The target is an ASCH domain-containing protein from Hyphomicrobiales.

Target sequence: MIYPHLPKLALSIRQPWAWLIVEGYKPIENRDWKPWNPGLKFRGEFAIHCGMQVEESCAISLARGYHPVTNERQVFPVPARYQTGGIVGTGEIVDIVTFHDDDYFVGVYGLVIANAKPVDFIAVKGALGFFDWRKKLEAA

Starting minibinder sequence: GEALKRALRAEIRSLIKQMREVIEIMRKLHNQIKAAKARDPDPNAPELVRLEAQYRKAAQEHFKIWREKVAVVAALQEAEA

This is the structural model for those sequences.
Amino acid sequence: MIYPHLPKLALSIRQPWAWLIVEGYKPIENRDWKPWNPGLKFRGEFAIHCGMQVEESCAISLARGYHPVTNERQVFPVPARYQTGGIVGTGEIVDIVTFHDDDYFVGVYGLVIANAKPVDFIAVKGALGFFDWRKKLEAA
Amino acid sequence: GEALKRALRAEIRSLIKQMREVIEIMRKLHNQIKAAKARDPDPNAPELVRLEAQYRKAAQEHFKIWREKVAVVAALQEAEA
């Protein structure tokens, strides 16, 4: 098994939101999934994946020193370039909630993430929902 | 111009205020749902079904306002470029 220490399943999160999670600023990932979506039952470690697209408005807000949700002044140590198109970190889904007090909770469901940390980048295509990212490596 | 940027900033403040108002409604409903479950654990109790429907509606409104706010921020950033 390639990268045997990494979790089996990944979730795609657009940059720079993935960076905010990996660096520990954003403890909540938002989804508007249907209530019967099997991802709502997932708990445990997962790989943080990001696609090729960067959400430009969020990136500009961070670069200018604004919190991307509250629009309040906050300086972030943003990287010169966001990694895109691969695995950028790991974390743990410890709960999935319909209400949370954190400013980053803006969706219908909040995926509560603990122990987020960066990993060495692994280029790989994404998929919808939680996906087995190693299968995508062989297809690339 | 400067008038457009001023209007967009005002709209962002208004949308943030609206989100704050809806999140307070969601907090109250969340607490009411917790209390209802403590009184009656039946997931089909009429009070609980009604509260859950009200909560889902408020949560969808909150997400809608968030998406509107994101669009207005993007427009302001374009006007400032």

All structures and binding effects described here, however plausible, are computed rather than measured.

The first design carries p.Glu80Val, and its predicted affinity is severely compromised relative to the start. Glu80, near the end of the binder's second helix, forms a salt bridge with target Arg64. Valine cannot pair with that charge, and the variant has no reliable placement on the target, which suggests that this salt bridge is an important anchor.

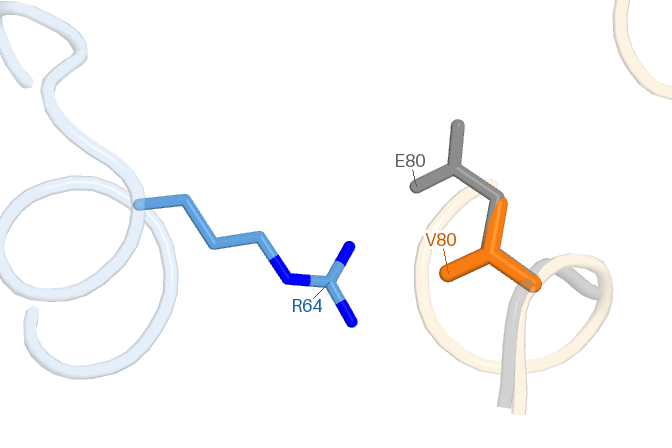
The p.Glu80Val variant is overlaid on the earlier pose beside target Arg64, with the old side chain gray, the new one orange and the target blue. Dashes in these pictures mark polar contacts in a single prediction; the discussion ignores those that don't recur across predictions.

Judged against the starting design, p.Arg27Tyr, p.Tyr55Leu and p.Phe63Ile together confer greatly diminished predicted binding. Binder Arg27, in the first helix, rests on target Phe99 and pairs with Asp101. Binder Tyr55 hydrogen-bonds to the backbone of target Thr98, while binder Phe63 lies against target Asp32 and Gly107. The replacements can preserve neither polar interaction, but no dependable complex emerges to show which loss matters.

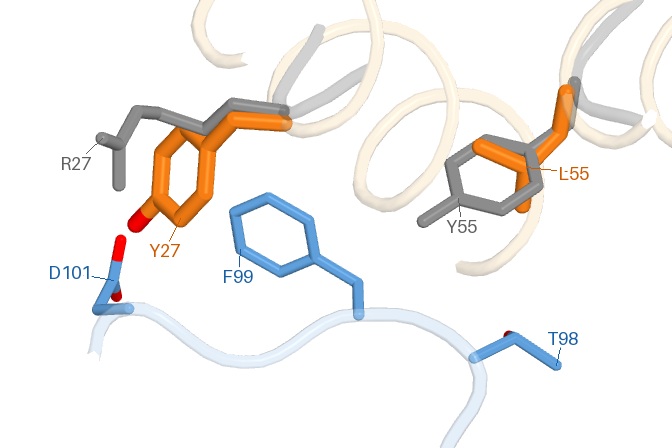
Substitutions p.Arg27Tyr and p.Tyr55Leu are overlaid on the earlier pose near target Thr98, Phe99 and Asp101.

The combination of p.Arg27Asn, p.Val70Tyr and p.Glu80Tyr is flagged for a large predicted affinity loss. It removes the charges that pair with target Asp101 and Arg64, and puts a bulky ring where binder Val70 only grazes target Glu55 and Ser57. The binding mode becomes uncertain, plausibly because the salt bridges are gone.

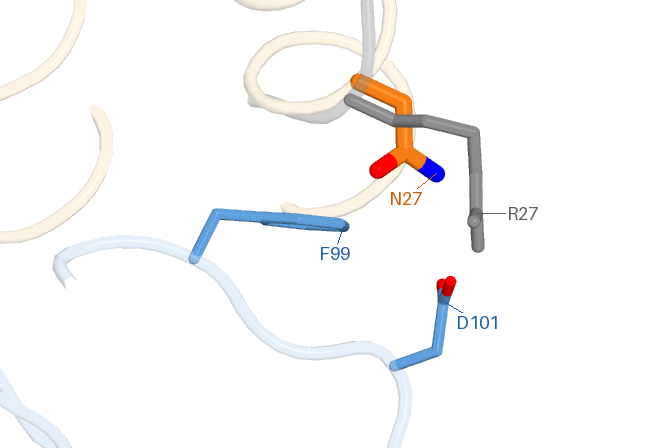
Substitution p.Arg27Asn is overlaid on the earlier pose near target Phe99 and Asp101.

With p.His30Ile, p.His62Met and p.Gln77Phe, modelled affinity is severely compromised. Binder His30 and His62 originally contact target Phe99 and Val106, respectively. Binder Gln77 lies against target Ser57 and Ile60, hydrogen-bonding to the Ser57 backbone and to Ser61. Phenylalanine cannot make those bonds, which may help explain why no convincing complex forms.

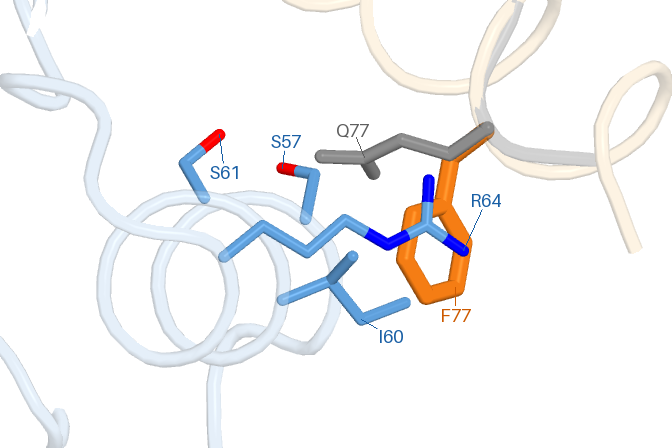
Substitution p.Gln77Phe is overlaid on the earlier pose near target Ser57, Ile60, Ser61 and Arg64.

Compared with the start, p.Met19Glu, p.Arg27Asp and p.Phe63Pro confer much weaker predicted binding. Binder Met19 only brushes target Val106, but aspartate at binder position 27 would face the like charge of target Asp101. Proline removes the ring beside target Asp32 and Gly107 and may distort the second helix. Without a trustworthy pose, these explanations remain inferences.

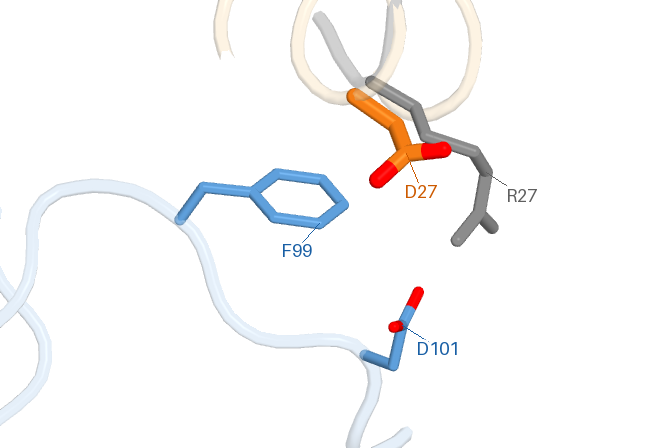
Substitution p.Arg27Asp is overlaid on the earlier pose near target Phe99 and Asp101.

A design with p.Arg27Ala, p.Gln60Ile and p.Gln77His is flagged for a steep fall in expected affinity. Alanine gives up the salt bridge to target Asp101, and histidine may not reproduce glutamine's hydrogen bonds to target Ser57 and Ser61. Binder Gln60 has only marginal contact with target Val108 to lose. The variant cannot be placed with confidence.

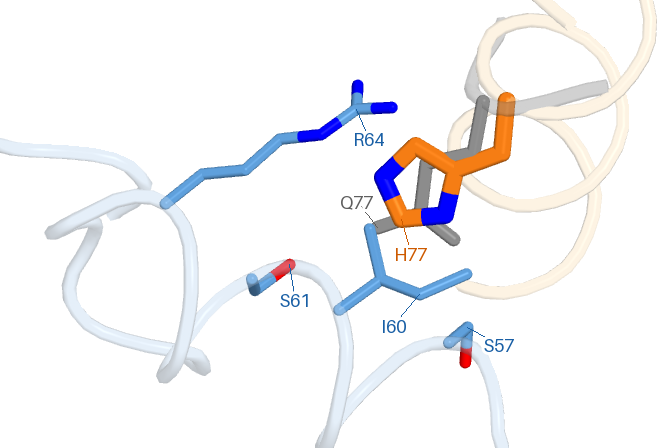
Substitution p.Gln77His is overlaid on the earlier pose near target Ser57, Ile60, Ser61 and Arg64.

For p.Ile16Lys, p.Gln60Glu and p.Lys69Val, predicted affinity is heavily compromised, so the start remains the best design so far. Binder Ile16 rests against target Asn71, and binder Lys69 hydrogen-bonds to the backbone of target Pro68 and Val69. A valine side chain cannot donate these bonds, and the new charges may also contribute to the unresolved binding mode.

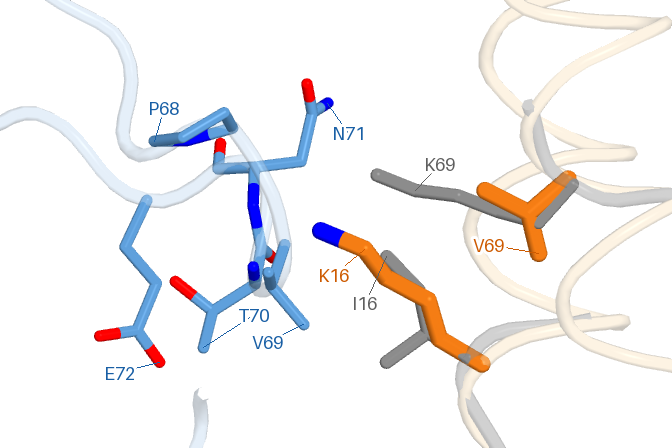
Substitutions p.Lys69Val and p.Ile16Lys are overlaid on the earlier pose along target Pro68 to Glu72.

Judged against the start, p.Trp66Phe confers improved predicted binding and is carried forward. Trp66, in the binder's second helix, contacts target Trp17, Val69 and Val106, and in this model phenylalanine keeps the valine contacts. Binder Phe63 shifts from target Asp32 to Val106, while binder Arg67 gains a salt bridge with target Glu55. The smaller ring may let the helix settle more comfortably against this hydrophobic patch.

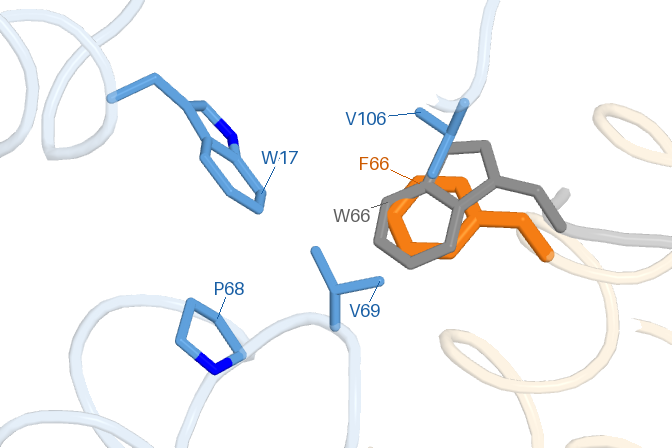
Substitution p.Trp66Phe is shown with target Trp17, Pro68, Val69 and Val106.

On that background, p.Ile16Val, p.Arg56Leu and p.Phe63Leu are flagged for a predicted affinity gain, and all are retained. Each new side chain touches the target only lightly, and binder position 56 gives up packing on target Pro35 and a hydrogen bond to Tyr109. Meanwhile, binder Ile12 comes to rest on target Asn71, and binder Arg67 switches from target Glu55 to Asp32. These contacts do not clearly explain the gain, and no single substitution can be credited.

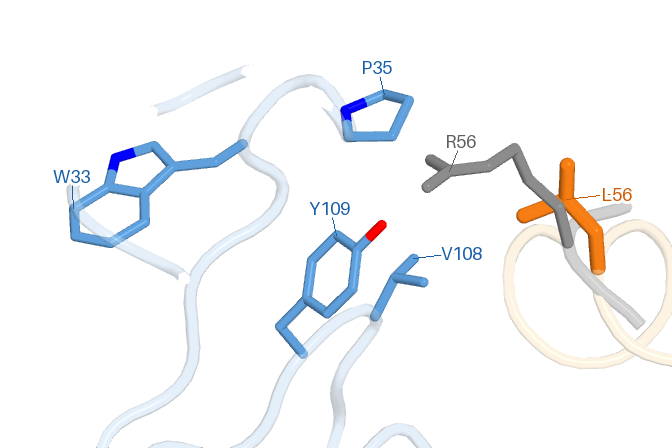
Substitution p.Arg56Leu is shown with target Trp33, Pro35, Val108 and Tyr109.

With p.His62Tyr, computed affinity is essentially unaltered, and the substitution is not kept. Either ring lies against target Val106, so tyrosine's extra size and hydroxyl appear to add little.

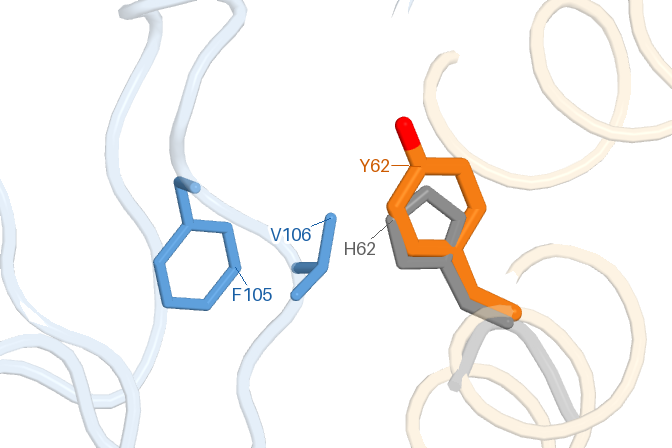
Substitution p.His62Tyr is shown with target Phe105 and Val106.

Relative to the best design so far, p.Ala59Met and p.Ala74Leu confer sharply diminished predicted binding. Binder Ala59 has no consistent target contact at this stage, and binder Ala74 only skims target Ser57. The variant has no reliable pose, perhaps because larger side chains hold the second helix away from the target.

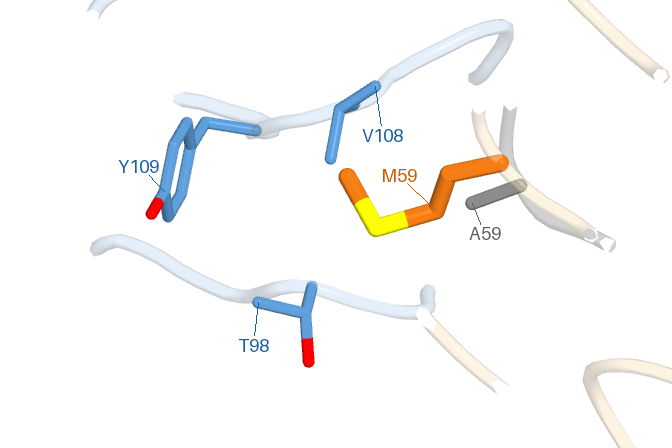
Substitution p.Ala59Met is overlaid on the earlier pose near target Thr98, Val108 and Tyr109.

The pair p.Ile23Lys and p.Tyr55His is flagged for a gain in modelled affinity and joins the best design so far. In the binder's first helix, Lys23 preserves isoleucine's contact with target Phe99, adds packing against Asp101, and hydrogen-bonds to the backbone of His100, Asp101 and Asp102. Lysine plausibly suits this acidic loop because its hydrocarbon stem covers the ring while its amine reaches backbone carbonyls. Binder His55 retains tyrosine's interactions with target Thr98. Elsewhere, binder Met26 and Leu56 gain packing on target Phe105 and Val108, respectively, and binder His62 bonds to the backbone of target Gly107. The gain belongs to the pair, since neither is tested alone.

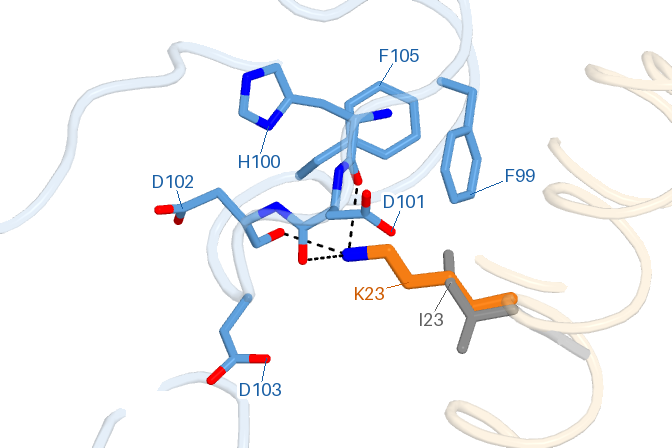
Substitution p.Ile23Lys is shown with target Phe99 to Asp103 and Phe105.

For p.Ile12Leu, p.Lys23Arg and p.Met26Leu, predicted affinity is compromised. Binder Leu12 still meets target Asn71, and binder Arg23 extends the backbone bonding to target Phe105, but binder Leu26 loses methionine's packing on that residue. Binder His62, Lys69 and Gln77 also lose bonds to the backbone of target Gly107, Val69 and Ser57, respectively. New contacts from binder Val73 and Gln77 to target Ser57 and Arg64 apparently do not compensate.

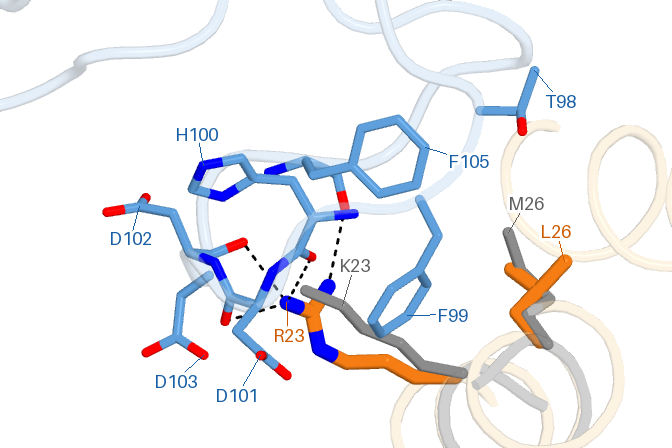
Substitutions p.Lys23Arg and p.Met26Leu are shown with target Thr98 to Asp103 and Phe105.

Judged against the best design so far, p.Ala53Glu and p.Ile65Leu confer no appreciable change in predicted binding and are not retained. Neither second-helix position engages the target consistently before or after substitution, which probably explains the tolerance.

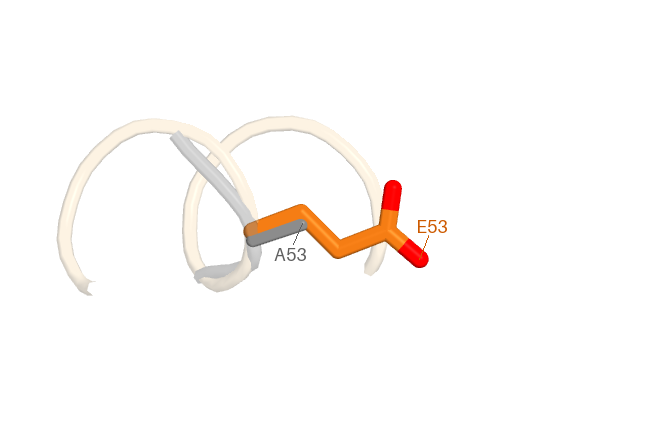
Substitution p.Ala53Glu is shown with no target residue close enough to draw.

Substitution p.Arg67Met is flagged as roughly neutral for predicted affinity, and arginine stays. Methionine gives up the salt bridge to target Asp32 without finding another partner. Binder Leu63, which by now rests on that aspartate, loses the contact, and binder His62 loses its bond to target Gly107. These interactions therefore seem dispensable here.

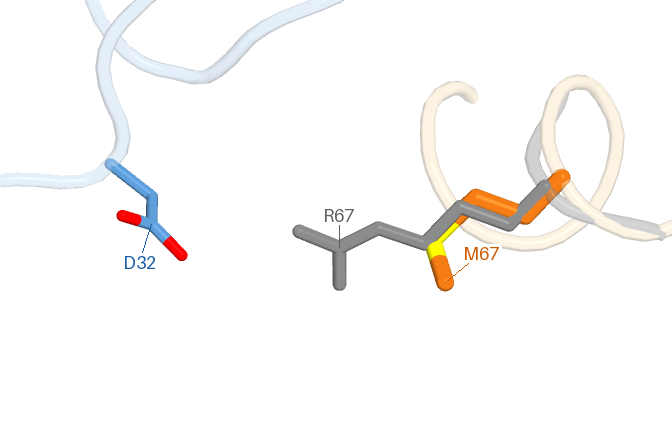
Substitution p.Arg67Met is shown with target Asp32.

With p.Arg27Leu, p.His62Ile and p.Arg67Ser, expected affinity is compromised. Binder Leu27 and Ile62 maintain packing on target Phe99 and Val106, but the salt bridges to target Asp101 and Asp32 disappear, as does the bond to Gly107. Binder Lys23 and Lys69 add contacts with target Phe105 and Val69. Because p.Arg67Met sheds the Asp32 and Gly107 interactions at little cost, the Asp101 bridge is the likelier cause, although it is not isolated.

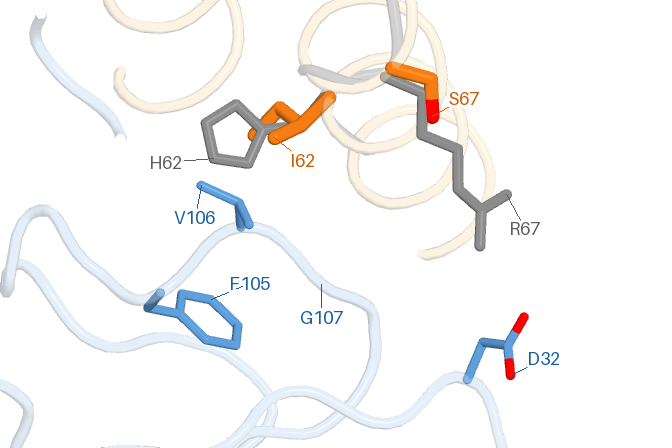
Substitutions p.His62Ile and p.Arg67Ser are shown with target Asp32, Phe105, Val106 and Gly107.

The best design overall combines p.Ile16Val, p.Ile23Lys, p.Tyr55His, p.Arg56Leu, p.Phe63Leu and p.Trp66Phe. Its predicted binding is far better than that of the start, and its interface is modelled with confidence.

Final sequence: GEALKRALRAEIRSLVKQMREVKEIMRKLHNQIKAAKARDPDPNAPELVRLEAQHLKAAQEHLKIFREKVAVVAALQEAEA

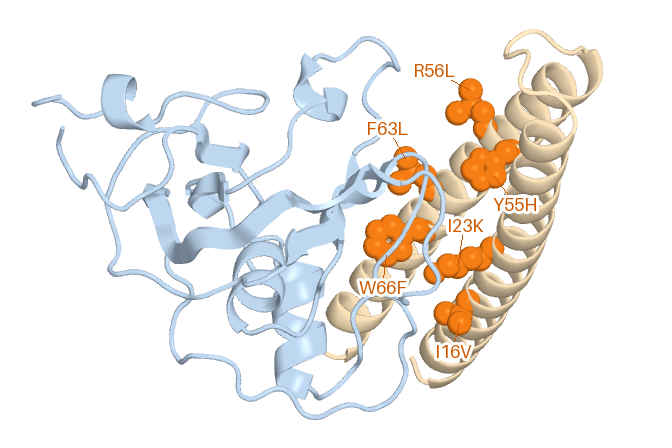
The final complex is shown with the target pale blue, the binder pale orange and the side chains that differ from the start as orange spheres.

The predictions favor a binder that combines hydrophobic packing with polar side chains reaching the target's backbone and charges. On the first helix, Lys23, Met26, Arg27 and His30 gather around target Phe99, with lysine bonding to the loop backbone and arginine pairing with target Asp101. On the second, phenylalanine is preferred to tryptophan at position 66, where it ultimately contacts target Trp17, Val69 and Val106. Binder position 62 accepts histidine or tyrosine, and leucines serve at 56 and 63. Binder His55, Lys69 and Gln77 supply hydrogen bonds to the target backbone, while binder Glu80 provides the negative charge opposite target Arg64.

The predictions most directly disfavor valine in place of binder Glu80. Evidence from combined substitutions also argues against replacing binder Arg27, Lys69 or Gln77, enlarging Ala59 and Ala74 together, or placing proline within the second helix. Binder positions 53, 65 and 67 appear more forgiving.